Student: The target is threonylcarbamoyl-AMP synthase from Xylella fastidiosa: MATTLTLSEAVTALQQGGVIAYPTEAVWGLGCDPRQETAVHTLLNIKQRASGKGLILVTAELNTLQDWLDLDTLSPERLHEVQTSWPGPHTWVLPASTRAPHWITGHHNGLAVRISAHPLVSALCRAWNMALISTSANVAGQPPARRREDLDPSLLPHLAGIVDGPTGGLAQPTSIRDARSGHILRL

The starting design is a 90-residue minibinder: DELMDRLYELYDEYKAAPESEKVALAKRLLKIMRKIYEENKGKLPEEERKNAKGSMDKQQRLFEKYGGTFTKEMNDTIDLLFLMMQYLIN

Predicted structure:
């Protein structure tokens, strides 16, 4: 039984370590406060997902992540390419600093980051004033939800709430590229 | 799965190892990553298959070119391949 949240109620839920569902560019997503290790573990348990994989962060401004990033290791040309792709449905794996939480990066030295052009995601990130975990709202191995009614009922008891709205209509999840090399990791 | 767990453990060992051991560990990493690739490549779009195979072939050529001498280019290619393996099985 998941409660529909206003943006301010969603901010409160995130502050308290809750996991929320919200629409994104293509599919519904789950999010939580990336600074709270217990919140991230709760989210991974809900998804039945192994903790070793890196997680994607969505934010309204890259400076919310400045302590976790080491952007000086990117060429000016590469950094420009990253920044001009945003806002947009493009996730980049950026060089992580030594302060980046291991529960976000997993085993590698990068942070996957997106600045979304989706109006609700952007509004939520601005109200939250920090990055959010962004992962598909489904148990691992199951299809993602494209509409609110597609959300697996088994997820609902574990959510602090839902920020309701339409998905952005993108046919596939966002692309993922490695910023350092420019290589495509996922289309 | 078991191959990914082995990959994670070996990659952590690789990151912590002194430079004198890194080429040997990188060769073991490439072997595991190639097996993961072969077991999963049929599920991937062509561009992702080409990128992963190309990077594994590049790493093999770096081993041939530099032998037991560890280079930054070897490290960068191993790090890229590790990222690719995490997205390959999803």

Where do they meet?

Tutor: Binder helix 4 lies across target Val93, His108, Ile176, Asp178, His183 and Leu185, while helix 1 meets target loops at Gly52 and His107. Every structure and binding outcome here is a computed estimate, plausible but never measured.

Student: Binder Met84 rests against target His183. Quick sanity check on M84F: gain, loss, or wash?

Tutor: A predicted gain, so it enters the parent sequence, the best design so far. Phe84 only grazes target Leu185, while binder Glu48 reaches target Arg186 and binder Tyr87 loses packing. The rigid ring may help by changing how the helix sits.

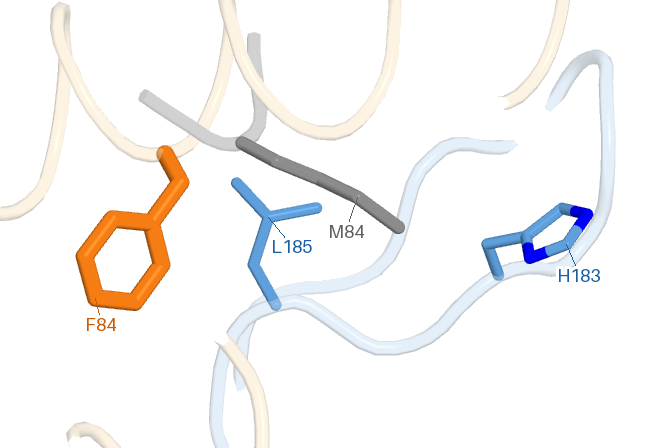
M84F beside target His183 and Leu185, with the old side chain gray, the new one orange and target residues blue. The close-ups each come from a single predicted structure, whose polar contacts are dashed; the text counts only contacts that most of the models share.

Student: Binder Leu83 nestles among target Val93, His108, Asp178 and Leu185. Does L83D raise, lower, or preserve binding?

Tutor: It lowers predicted binding sharply, and no reliable bound arrangement emerges. A carboxylate probably suffers when buried among nonpolar groups, beside the like charge of target Asp178.

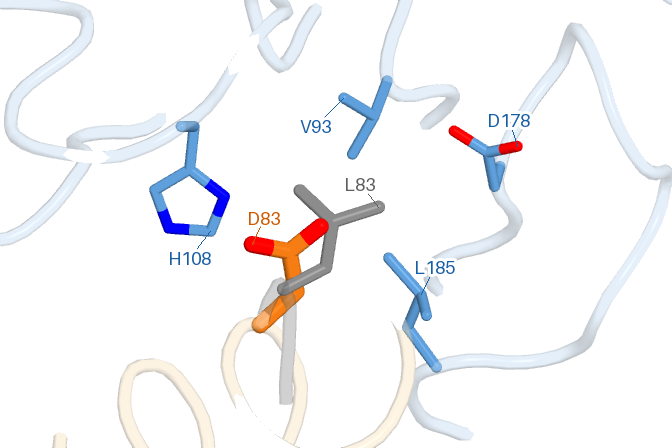
L83D with target Val93, His108, Asp178 and Leu185.

Student: Binder Tyr8 lies against target Gly52 and His107. What is expected of Y8Q relative to the parent sequence?

Tutor: Binding is expected to be greatly impaired. Gln8 keeps target Gly52 but loses His107, as does binder Phe82. The aromatic ring seems to bridge the two target loops in a way glutamine cannot.

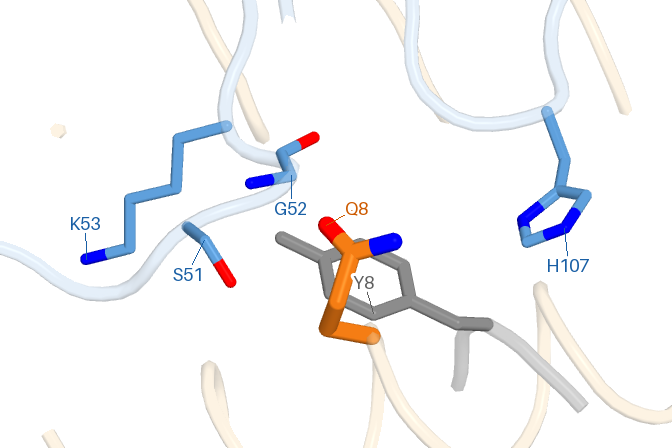
Y8Q with target Ser51, Gly52, Lys53 and His107.

Student: Binder Gln86 touches target Lys53 and Gly54 and hydrogen-bonds to the backbone of Thr105 and His107. Does Q86V impair binding?

Tutor: No, predicted binding improves, and the swap is kept. Val86 gives up those bonds and just brushes target Gly52, Lys53, Gly54 and His108, while binder Glu47 and Glu48 reach target Leu187. A compact side chain may let the binder settle better against these loops.

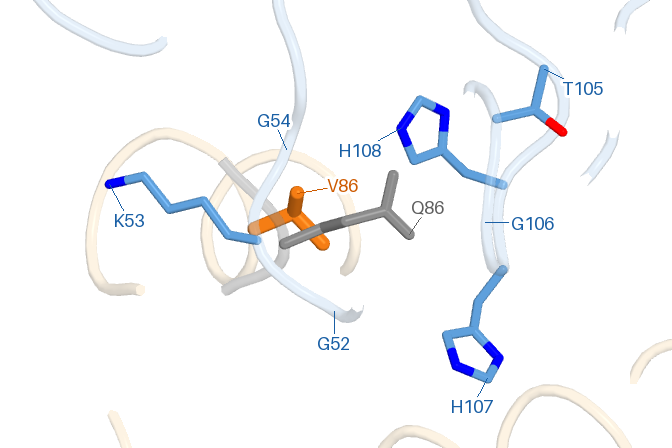
Q86V with target Gly52 to Gly54 and Thr105 to His108.

Student: Binder Thr69 sits in a loop, with no lasting target contact. Is T69V a gain, loss, or wash?

Tutor: A computed loss. Val69 makes no lasting contact either, and binder Leu80 leaves target Asp178. The contacts offer no clear explanation, though the loop may prefer a polar residue.

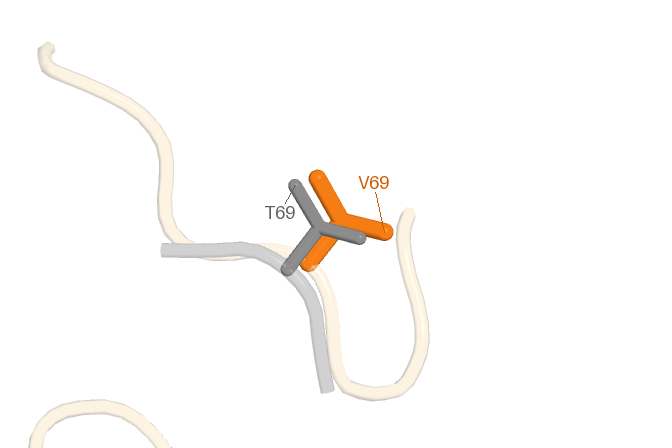
T69V, with no target residue near enough to draw.

Student: Consider D5E+L29M+S55V. Binder Asp5 in helix 1 and Leu29 in helix 2 have no persistent target partner, and Ser55 in helix 3 skims target His183. Does this trial raise, lower, or preserve binding?

Tutor: It raises predicted binding slightly, and all three swaps carry forward. Val55 still skims the same histidine and the others stay off the interface, so the contacts neither explain the gain nor single out a swap.

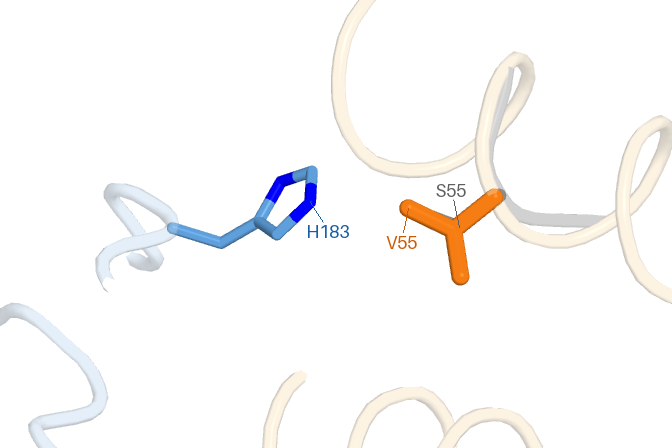
S55V with target His183.

Student: Binder Gln59, also in helix 3, lacks a regular target contact. What is the expected outcome of Q59L?

Tutor: Likely impaired relative to the parent sequence, by prediction. Leu59 finds no partner, binder Tyr11 loses target His108, and binder Leu80 loses target Asp178. Any effect is presumably indirect.

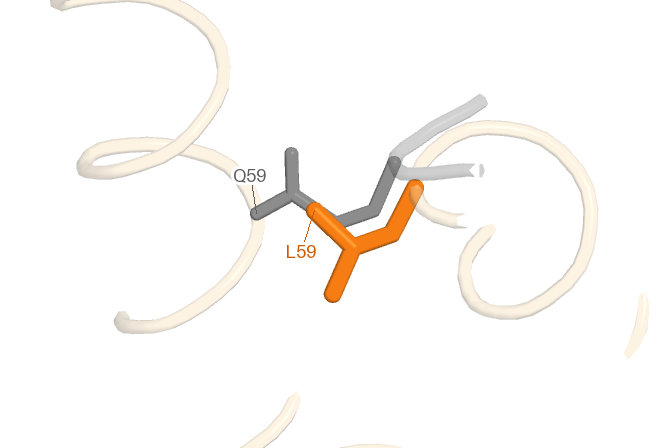
Q59L, with no target residue within drawing range.

Student: Binder Met29 is off the interface, Val86 now leans on target His108, and binder Leu88 grazes target Leu185. Does M29L+V86F+L88M impair binding?

Tutor: Yes, modelled binding is severely impaired. Phe86 presses against target Gly52, Lys53, Gly54 and His108, while binder Leu29 and Met88 hold no contact. Binder Tyr8 loses its hydrogen bond to the target Gly52 backbone. The new ring may crowd that loop, but the swaps are not separated.

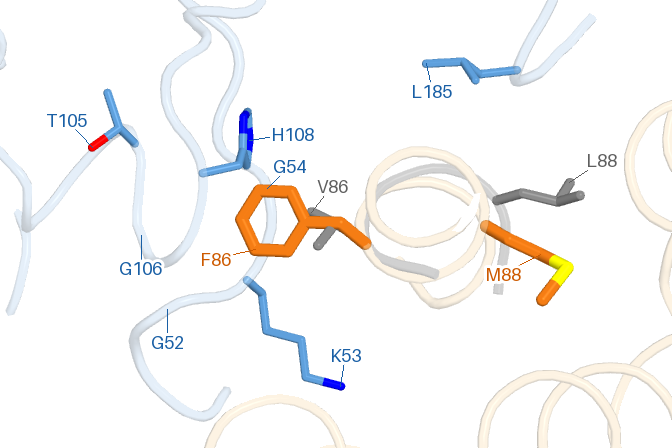
V86F+L88M with target Gly52 to Gly54, His108 and Leu185.

Student: Binder Phe84 now rests on target Leu185. A quick check on F84W: gain, loss, or wash?

Tutor: A large predicted loss. Trp84 keeps that contact and adds packing and a hydrogen bond to the backbone at target Ile184, yet binder Tyr11 and Leu80 each lose a contact. The bigger ring may win local interactions at the expense of the overall fit.

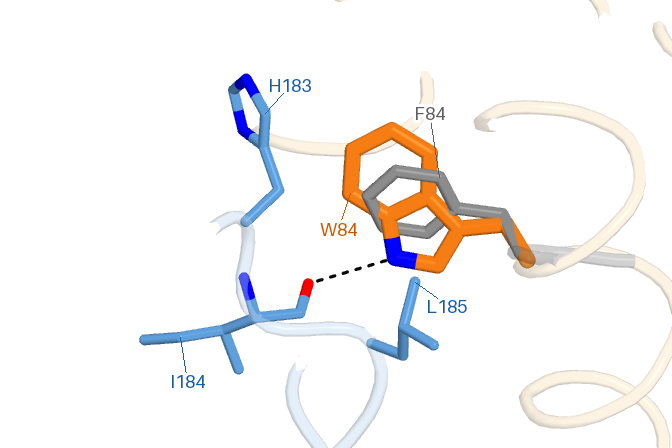
F84W with target His183, Ile184 and Leu185.

Student: Consider Y11H+D79Y+Y87V. Binder Tyr11 touches target His107 and His108, and binder Asp79 has no stable partner. Binder Tyr87 now sits among target Gly54, Val93, His108, Ala112, Ile176 and Leu185, hydrogen-bonding to His108 and the Leu55 backbone. Does binding rise, fall, or hold?

Tutor: It is predicted to fall steeply. His11 bonds to the target His107 backbone, Tyr79 reaches target Asn109 and Gly110, and Val87 touches only target Leu185 and Arg186. Binder Asp12 and Lys15 lose their bonds to target His107. Emptying the pocket that held Tyr87 is a plausible cause, though any of the swaps could contribute.

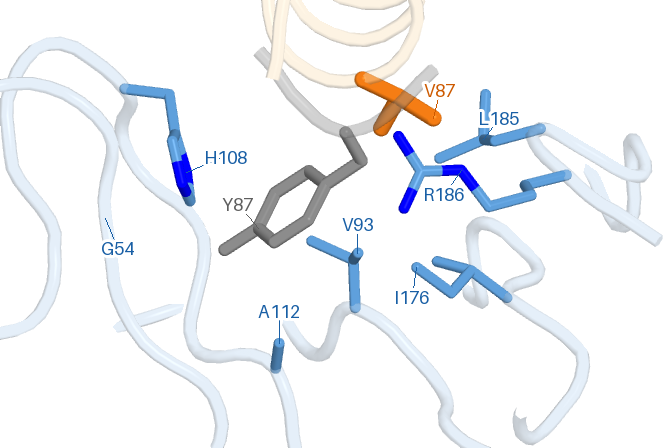
Y87V with target Gly54, Val93, His108, Ala112, Ile176, Leu185 and Arg186.

Student: Binder Leu88 makes only glancing contact with target Leu185. How should L88I compare with the parent sequence?

Tutor: Binding is expected to improve, and the swap is adopted. Ile88 packs against target Leu185 and Arg186, and binder Asn51 gains hydrogen bonds to the target backbone at Ile184 and Leu185. Branching nearer the main chain probably suits this surface better at the same size.

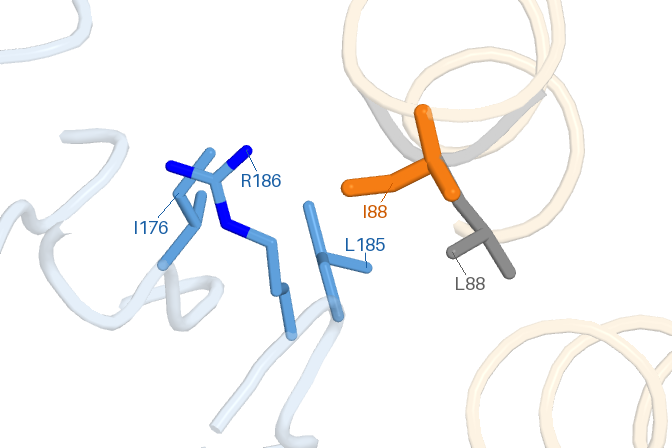
L88I with target Ile176, Leu185 and Arg186.

Student: Binder Tyr87 contacts target Gly54, Val93, His108 and Ala112, with a hydrogen bond to His108. Does Y87F impair binding?

Tutor: No, predicted binding is left about intact, and the parent sequence keeps tyrosine. Phe87 holds the same packing without the hydrogen bond, suggesting that the ring matters more than the hydroxyl.

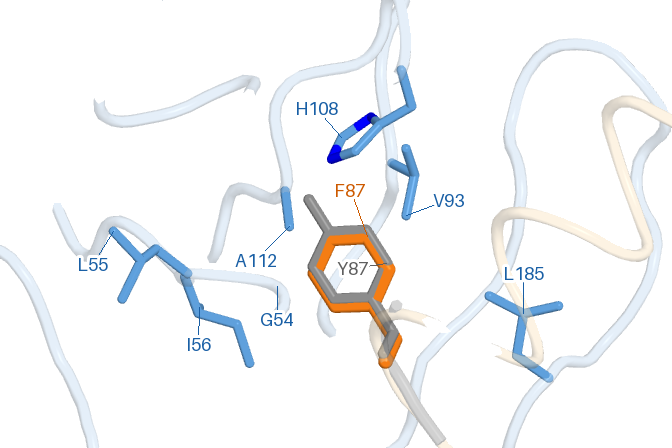
Y87F with target Gly54 to Ile56, Val93, His108, Ala112 and Leu185.

Student: Binder Val86 now shares a backbone hydrogen bond with target Gly54. Gain, loss, or wash for V86L?

Tutor: A modelled loss. Leu86 keeps the bond and adds contact with target His108, but binder Tyr87 loses its hold on that histidine. The longer side chain may compete with its neighbor, consistent with a preference for something compact here.

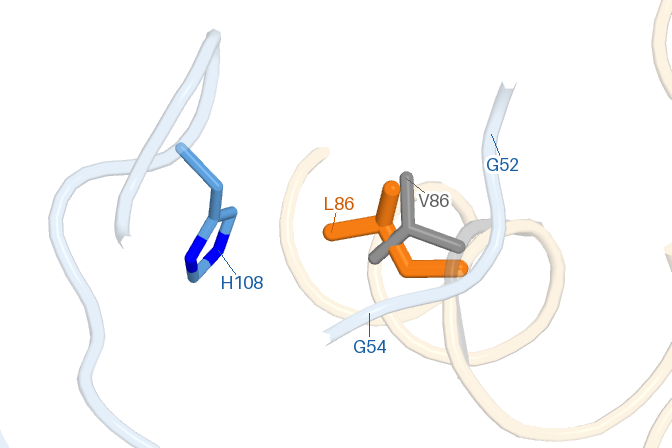
V86L with target Gly52, Gly54 and His108.

Student: Binder Lys15 bonds to the target His107 backbone, binder Leu83 meets target Val93, His108 and Asp178, and binder Ile88 meets target Leu185 and Arg186. Does K15S+L83W+I88M raise, lower, or preserve binding?

Tutor: It lowers predicted binding drastically, and the binder cannot be placed with confidence. Tryptophan may be too bulky for the space Leu83 fills, but the other swaps may share the blame.

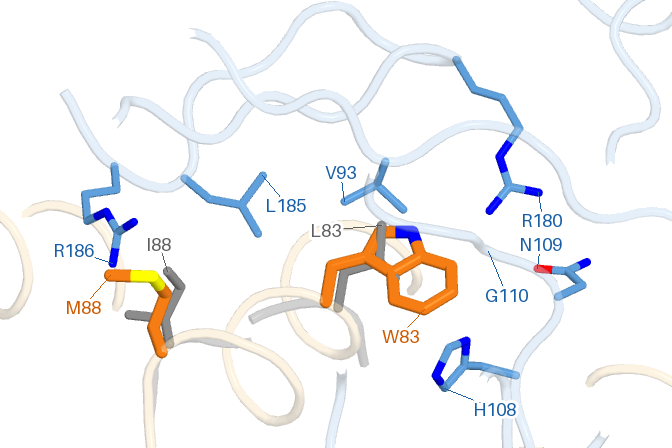
L83W+I88M with target Val93, His108 to Gly110, Arg180, Leu185 and Arg186.

Student: Binder Gly42 in helix 2 is off the interface, Phe82 touches target His107 and His108, and binder Phe84 touches target His183 and Leu185. What is expected of G42D+F82M+F84Y?

Tutor: Binding is expected to be weaker than with the parent sequence. Neither Asp42 nor Met82 holds a target contact. Tyr84 adds hydrogen bonds to target His183 and the Ile184 backbone, while binder Asn51 loses its bonds to the target backbone. That exchange or the missing Phe82 ring could be responsible.

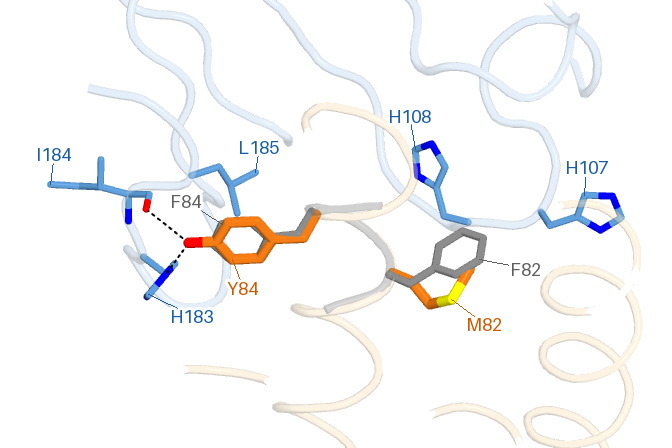
F82M+F84Y with target His107, His108 and His183 to Leu185.

Student: Which design comes out best overall?

Tutor: The one carrying D5E+L29M+S55V+M84F+Q86V+L88I, which has a confidently modelled interface and is predicted to bind far better than the start: DELMERLYELYDEYKAAPESEKVALAKRMLKIMRKIYEENKGKLPEEERKNAKGVMDKQQRLFEKYGGTFTKEMNDTIDLLFLFMVYIIN

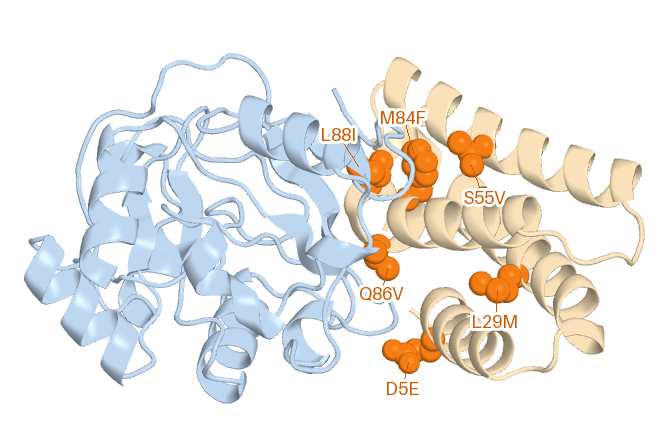
The whole final complex, with the target pale blue, the binder pale orange and side chains that differ from the start as orange spheres.

Student: What does this target want from a binder?

Tutor: The predictions favor a closely fitted, largely nonpolar helix 4. That means leucine at 83 and an aromatic ring at 87 against target Val93 and His108, compact valine at 86 beside target Gly54, and phenylalanine at 84 with isoleucine at 88 around target Leu185.

They also favor keeping binder Tyr8 between target Gly52 and His107. Binder Tyr11 and Phe82 add rings around that histidine, Asp12 and Lys15 add hydrogen bonds, and Asn51 bonds to target His183 through Leu185, though none of these five is tested alone.

They disfavor aspartate at 83, tryptophan at 84, larger residues at 86, and the nonpolar swaps at 59 and 69 outside the interface. Extra contacts at one position seem not to pay when they displace established ones elsewhere.